# Reading the interface of a minibinder and a PTS EIIA domain

The binder covers a surface made largely of loops and strands, where phenylalanines, valines and leucines lie among two histidines and several acidic side chains. It belongs to a PTS EIIA type-1 domain-containing protein from Peptostreptococcaceae. All structures and binding outcomes here are computed predictions, and none comes from an experiment.

Target sequence: MGLFGFGKKKEKVELKAVVDGIIKDLKNVEDEVFSKGFLGEGLAIVPKSNNFYAPVSGELSSVFPTGHAFGIKTDDGAEVLIHIGIDTVQMNGDGFDLKVEQGQKIKAGNLLVICDIDNIKNKGYKTDTILIITNSDDFPSEQLVTEGSEVKANEVSVISFK

Starting binder, 67 residues: MDRELNVLAERELSRAFRAAVRAVERSPTERRLRLLARIRRRLRRFLFGDPGEFEELRGLFREILRE

This is the structural model for those sequences.
Amino acid sequence: MGLFGFGKKKEKVELKAVVDGIIKDLKNVEDEVFSKGFLGEGLAIVPKSNNFYAPVSGELSSVFPTGHAFGIKTDDGAEVLIHIGIDTVQMNGDGFDLKVEQGQKIKAGNLLVICDIDNIKNKGYKTDTILIITNSDDFPSEQLVTEGSEVKANEVSVISFK
Amino acid sequence: MDRELNVLAERELSRAFRAAVRAVERSPTERRLRLLARIRRRLRRFLFGDPGEFEELRGLFREILRE
Repeated sequence: MGLFGFGKKKEKVELKAVVDGIIKDLKNVEDEVFSKGFLGEGLAIVPKSNNFYAPVSGELSSVFPTGHAFGIKTDDGAEVLIHIGIDTVQMNGDGFDLKVEQGQKIKAGNLLVICDIDNIKNKGYKTDTILIITNSDDFPSEQLVTEGSEVKANEVSVISFK
Repeated sequence: MDRELNVLAERELSRAFRAAVRAVERSPTERRLRLLARIRRRLRRFLFGDPGEFEELRGLFREILRE
């Protein structure tokens, strides 16, 4: 650790906010698959902006060609899923300007996609951006923010691994 | 696999998974609980870039909904 790293050399991995927006507890997402935790634990962000960033460094093991969903596998093996909106795969990429490729190494704060949030709303879809750990049984975590909090992408840590 | 095939796969799996969850909630047999655990693991693999899981998932969804 350099001169400005006064903490322990072993650091907890944190997930940063994917997009500027408002925190929503996962249980309140209007999609039972996500809200009941069947795919893992996490939270949602209701976006207020169009730029979506990687919440953690790792490998992009999954990039949906529609640009609405991404899987990042961290160096420690945690599986982090980002899913922009609800049922938005049905938009077939309309309004999603993908900036990354599957298999790519990614760093927290790198741009994943520019997504036209107003287009999603105008087409009748929810914009709730899901951030979950799909193997949360093996990677326990803690939500660091409360529902209703406003967060800034890549500035605010929203989840910490224990 | 092309974009249109991936779109159709996710739509079908999403609908089937919702039905499976509701079936387990109404009738949580040991068989259904085991099938749901297998479905969750394979769905995770599908979401993390393995499209080959689609046909296996379809089979498991048919099994869990039977009865």

The binder meets the target with its first two helices. Mutations always refer to the binder, and each step is made on the running best and compared with it.

## Step 1

Q: What does F48T/G49N do at the end of helix 2 and the loop after it?

A: Computed binding goes far down, and no reliable pose emerges. Binder Phe48 lies against target Gly71, Ile72, Glu79, Val80, Leu81 and Thr134, a patch that threonine is probably too short to cover. Replacing the flexible Gly49 may also strain the binder's loop. The starting design stays.

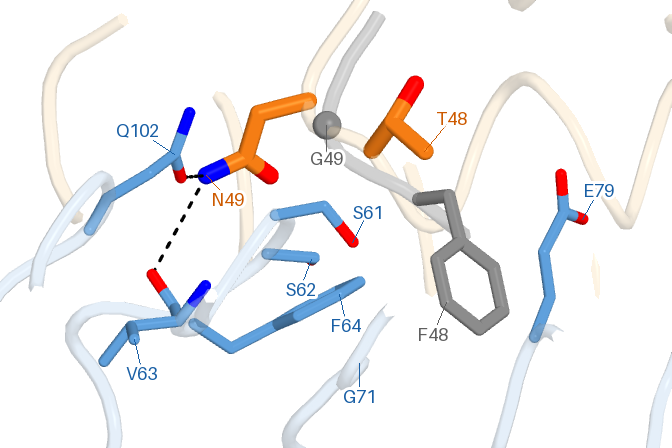
F48T/G49N near target Ser61, Ser62, Gly71 and Glu79, with old side chains gray, new ones orange and target residues blue. Each close-up shows one of several predicted models, with close polar atoms joined by dashes; the text follows the consensus of the predictions, so the two can differ.

## Step 2

Q: How does L36F/F48M, both in helix 2, fare?

A: It ranks far higher and becomes the running best. Binder Met48 keeps most of the old packing, apart from target Leu81, and adds a backbone hydrogen bond to target Ser61. Binder Phe36 rests on target Phe38, as leucine did. A flexible methionine may fit the strands better, and two aromatic rings may pair well, but the effects cannot be separated.

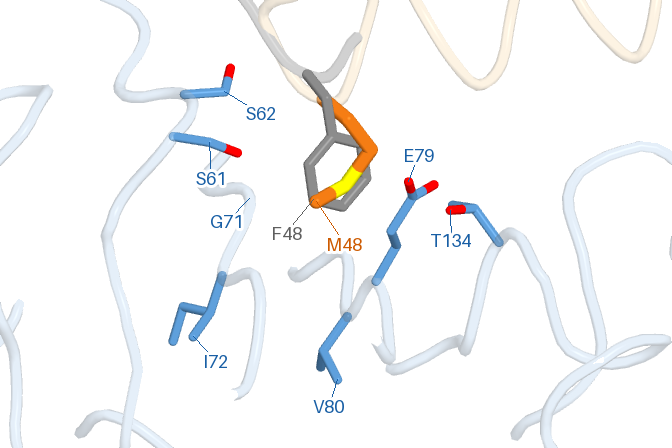
F48M beside target Ser61, Gly71, Ile72, Glu79, Val80 and Thr134.

## Step 3

Q: What follows from changing two charges in helix 1 with R3E/E10H?

A: The pair is predicted to be harmless, but brings no gain and is not kept. Binder Glu3 touches target Pro65 just as arginine did. Binder His10 retains the packing on target Phe64 and Val89 and the hydrogen bond to His68, losing the one to His83, which therefore seems dispensable here.

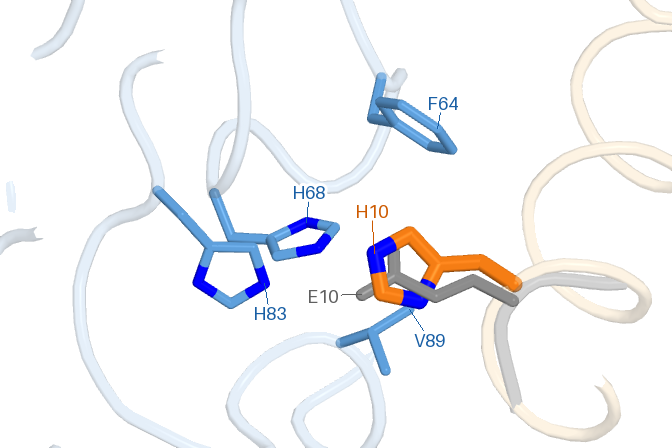
E10H among target Phe64, His68, His83 and Val89.

## Step 4

Q: What is the effect of R44E/M48S in helix 2?

A: It is predicted to be severely damaging, and the binder cannot be placed with confidence. In the running best, Arg44 donates hydrogen bonds to the backbone of target Phe38 and Thr134, which glutamate cannot do. Serine also lacks the nonpolar reach of binder Met48. Either loss could account for the result.

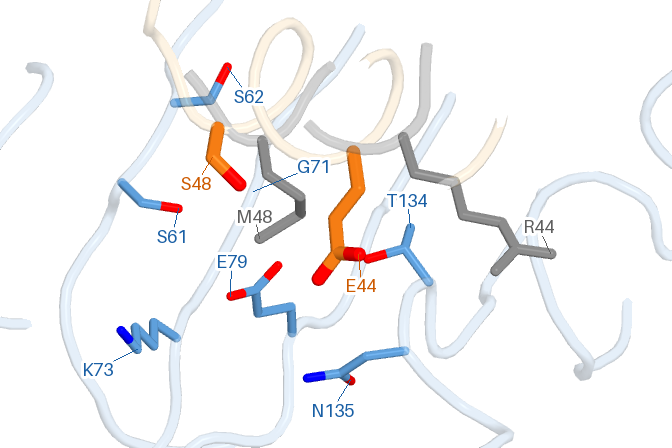
R44E/M48S near target Ser61, Gly71, Glu79 and Thr134.

## Step 5

Q: Where does V7A/R44M, one mutation in each interface helix, rank?

A: It ranks lower. Binder Met44 still lies against target Leu39 and Thr134 but makes neither of arginine's hydrogen bonds. Binder Val7 sat on target Pro65 and Thr66, whereas alanine only grazes Thr66 and Val89. Both changes plausibly contribute.

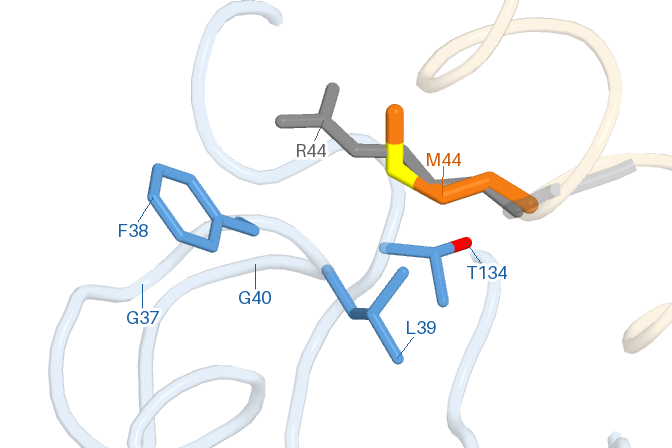
R44M beside target Phe38, Leu39 and Thr134.

## Step 6

Q: What happens when S14Y/R44H adds a ring to each of these helices?

A: Computed binding goes down. Binder Ser14 hardly reached target Asp87, while Tyr14 settles on target Val33 and Phe34. Binder His44 bonds to the backbone of target Leu39 and Thr134 but no longer Phe38, and binder Met48 loses target Val80 and Thr134. The disturbance along helix 2 may outweigh the new packing.

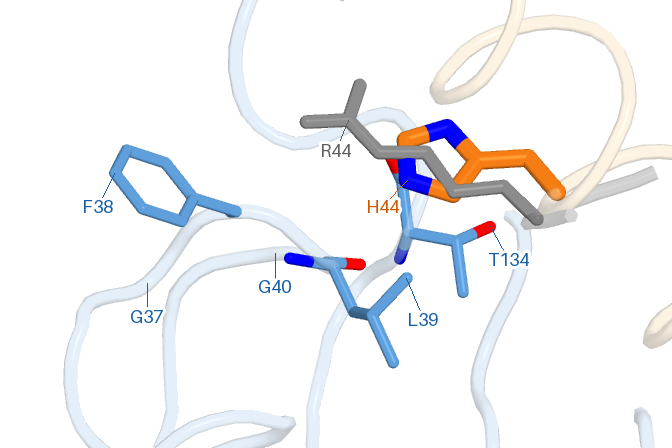
R44H beside target Phe38, Leu39 and Thr134.

## Step 7

Q: How does the complex respond to R40V/L47Q in helix 2?

A: The pair is predicted to destabilize it greatly, leaving no trustworthy pose. Binder Leu47 nestles against target Leu39 and Leu81, a greasy setting that probably suits polar glutamine poorly. Valine also removes the arginine that lies on target Phe38 and bonds to its backbone, so the blame is uncertain.

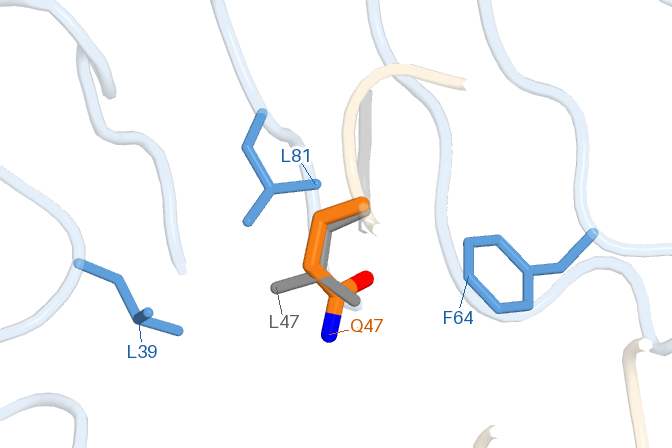
L47Q among target Leu39, Phe64 and Leu81.

## Step 8

Q: What comes of removing two arginines with R11I/R40A?

A: This is predicted to be tolerated, and the running best is unchanged. On helix 1, Ile11 keeps contact with target Val89 and trades a hydrogen bond to Asn92 for packing on Gln90. Binder Ala40 merely brushes target Phe38 and Leu39. Binder Arg40 thus appears replaceable, which shifts suspicion in step 7 toward L47Q.

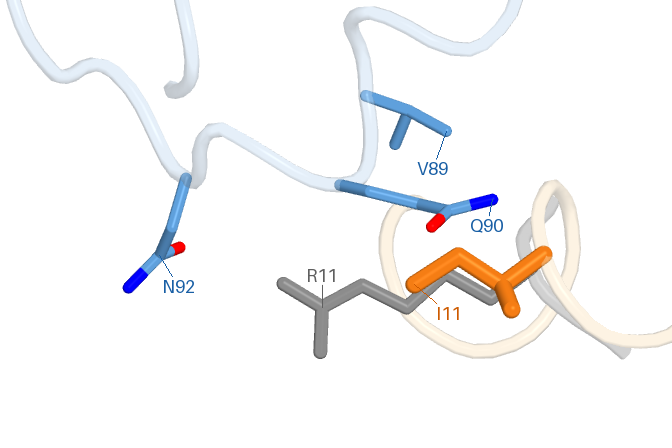
R11I beside target Val89, Gln90 and Asn92.

## Step 9

Q: How does V21L/R40H, spanning helices 1 and 2, compare?

A: It ranks far lower, and the binder adopts a different pose. Binder Val21 and Arg40 both rested on target Phe38. Now Leu21 skims target Phe64 and Thr134, while His40 bonds to target Asp31 and lies against Val33 and Phe34. The new pair may fit poorly around target Phe38.

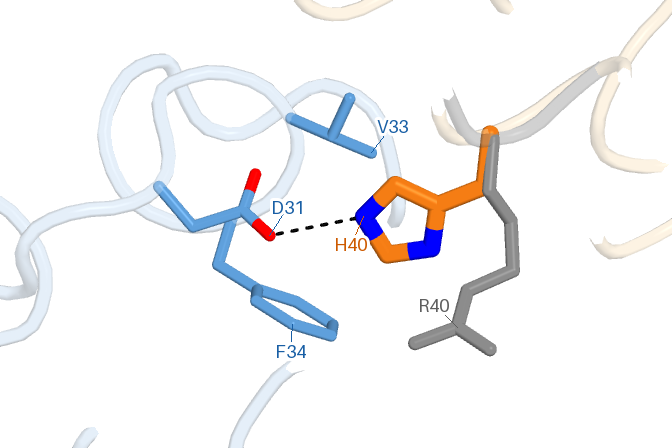
R40H near target Asp31, Val33 and Phe34, with the old binder laid onto the new pose.

## Step 10

Q: What if the same histidine accompanies a change at the N-terminus, in M1T/R40H?

A: Computed binding drops sharply. Binder position 1 has no lasting target contact with either residue, so His40 is the likelier cause. It loses the hydrogen bond to target Phe38 and scarcely touches it, and the salt bridge from binder Asp50 to target Lys73 disappears. Since alanine gives up the same Phe38 contacts in step 8, their loss alone does not explain the drop.

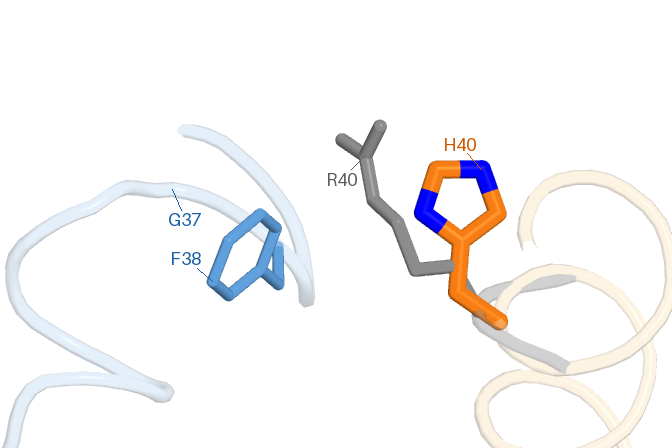
R40H beside target Gly37 and Phe38.

## Step 11

Q: What is predicted for R3Y/R44H, in helices 1 and 2?

A: The pair is predicted to be very harmful. Binder Tyr3 keeps target Pro65 and adds Thr66 and a bond to the Asn92 backbone, while binder His44 retains arginine's partners. Elsewhere, binder Val7, Arg11 and Asp50 lose their links to target Pro65, Asn92 and Lys73, respectively. These mixed changes do not readily explain so large a fall.

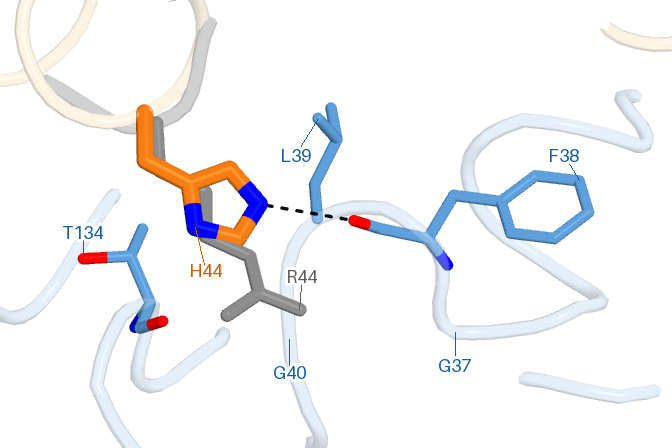
R44H with target Phe38, Leu39 and Thr134.

## Step 12

Q: What does exchanging two arginines through R11L/R44Y do?

A: The design ranks far lower and has no dependable pose. Leucine cannot repeat the hydrogen bond from binder Arg11 to target Asn92. Tyrosine, rigid and with one donor group, probably cannot bridge the backbone of target Phe38 and Thr134 as binder Arg44 does.

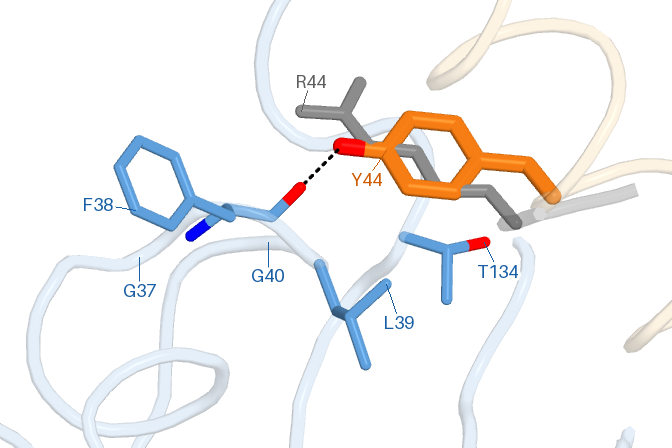
R44Y near target Phe38, Leu39 and Thr134.

## Step 13

Q: How does helix 1 take two leucines, V7L/R11L?

A: Computed binding stays about level, and the pair is not carried forward. Binder position 7 moves from target Pro65 and Thr66 to Val89 and Asn92, and position 11 from Val89 and Asn92 to Gln90. This stretch seems adaptable, which points to R44Y as the likelier problem in step 12.

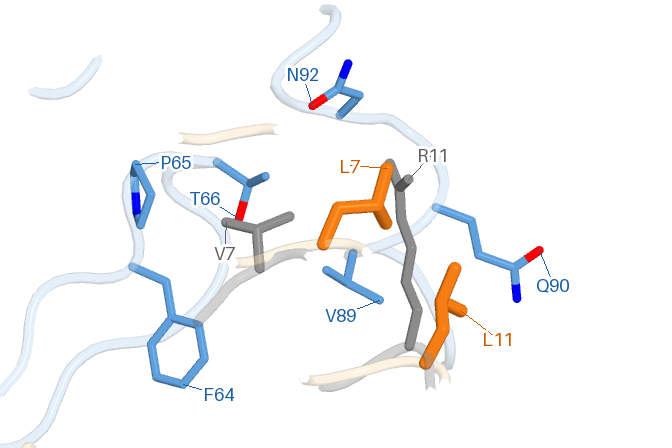
V7L/R11L near target Pro65, Thr66, Val89, Gln90 and Asn92.

## Step 14

Q: What results from R11I/S14F, a turn apart on helix 1?

A: It is predicted to stabilize the complex greatly and becomes the running best. Where serine made almost no contact, binder Phe14 lies against target Val33, Phe34 and His83. Binder Ile11 touches target Gln90 in place of Val89 and Asn92, and binder Arg22 gains a salt bridge to target Glu32. Filling a nonpolar gap with the ring is a plausible reason, although no variant isolates it. Tyrosine reached the same patch in step 6, where R44H may have masked a benefit.

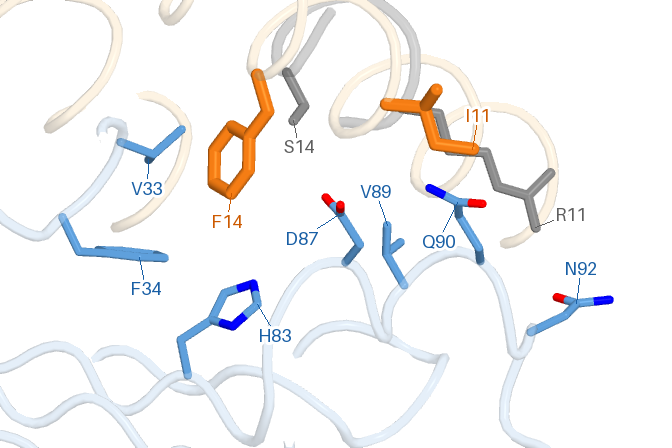
R11I/S14F beside target Val33, Phe34, His83 and Gln90.

## Step 15

Q: What happens when F14H/M48T makes two interface positions more polar?

A: The design ranks much lower. Binder His14 keeps target Val33 and Phe34 and bonds to Asp31, but leaves His83. Binder Thr48 bonds to target Glu79 while giving up Gly71, Ile72 and Val80. The new hydrogen bonds apparently do not repay the lost packing.

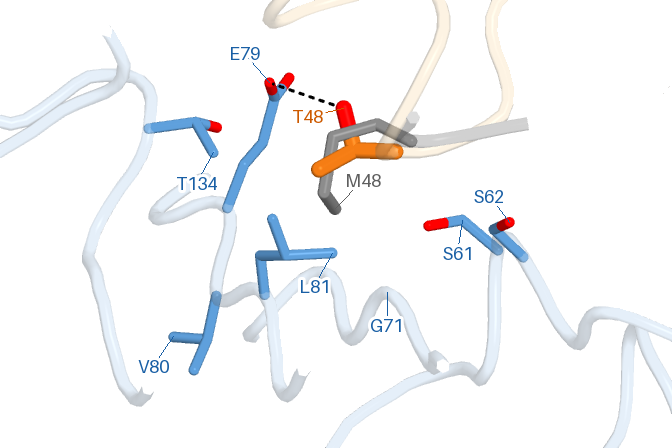
M48T among target Ser61, Gly71, Glu79, Val80 and Thr134.

## Step 16

Q: How does R40I/F46W in helix 2 turn out?

A: It is predicted to be advantageous and becomes the running best. Binder Ile40 stays on target Phe38 without arginine's hydrogen bond, and Trp46 rests on target Phe64 as phenylalanine did. A nonpolar side chain and a broader ring may cover these aromatic residues better, but the contacts do not show which mutation helps.

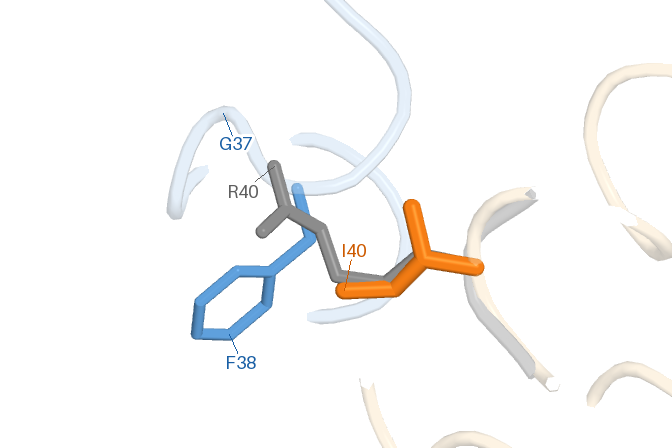
R40I beside target Gly37 and Phe38.

## Step 17

Q: What is the outcome of R44D/G49H, in helix 2 and the following loop?

A: It is predicted to be highly damaging, with no convincing pose, and is dropped. Short, acidic aspartate cannot supply the bonds from binder Arg44 to target Phe38 and Thr134. Histidine may also crowd target Ser61, Ser62 and Gln102, which glycine only brushes.

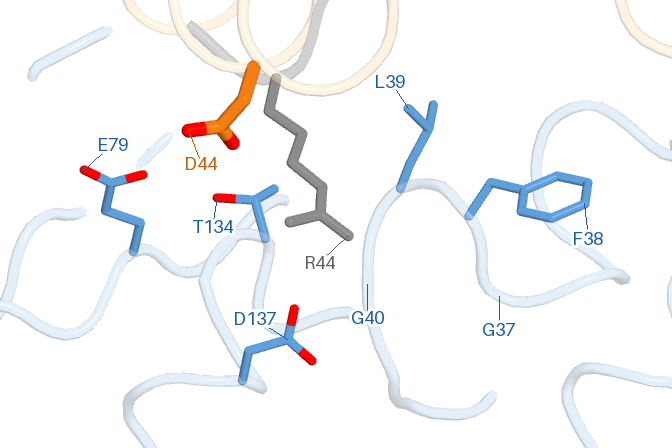
R44D near target Phe38, Leu39, Thr134 and Asp137, with the variant laid onto the earlier design's pose.

## The resulting design

The overall best is the design from step 16, carrying R11I/S14F/L36F/R40I/F46W/F48M. It ranks far higher than the start, and its interface is predicted with confidence.

Final sequence: MDRELNVLAEIELFRAFRAAVRAVERSPTERRLRLFARIIRRLRRWLMGDPGEFEELRGLFREILRE

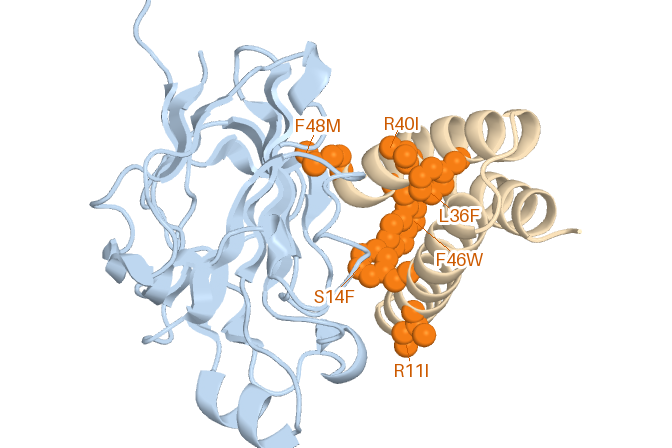
The whole final complex, with the target pale blue, the binder pale orange and side chains that differ from the start as orange spheres.

## What this target wants from a binder

The predictions favor nonpolar cover for the target's hydrophobic loops. Binder Phe14 sits on target Val33 and Phe34, binder Phe17, Val21, Phe36 and Ile40 surround target Phe38, and binder Trp46 meets target Phe64. Against the strands, they favor leucine at binder position 47 and a long, flexible methionine at 48. These preferences are inferred from paired mutations.

Among polar residues, the predictions most consistently favor binder Arg44, a long hydrogen-bond donor to the target backbone, as every variant replacing it ranks lower. Binder Glu10 bonds to the target's two histidines, and binder Arg18, Arg22 and Glu25 form salt bridges whose worth is untested. Binder positions 3, 7, 10 and 11 accept some variation.

The predictions argue against small polar residues at binder position 48 and histidine at 40. Less certainly, they also disfavor glutamine at 47, histidine at 14 and replacing the binder's Gly49.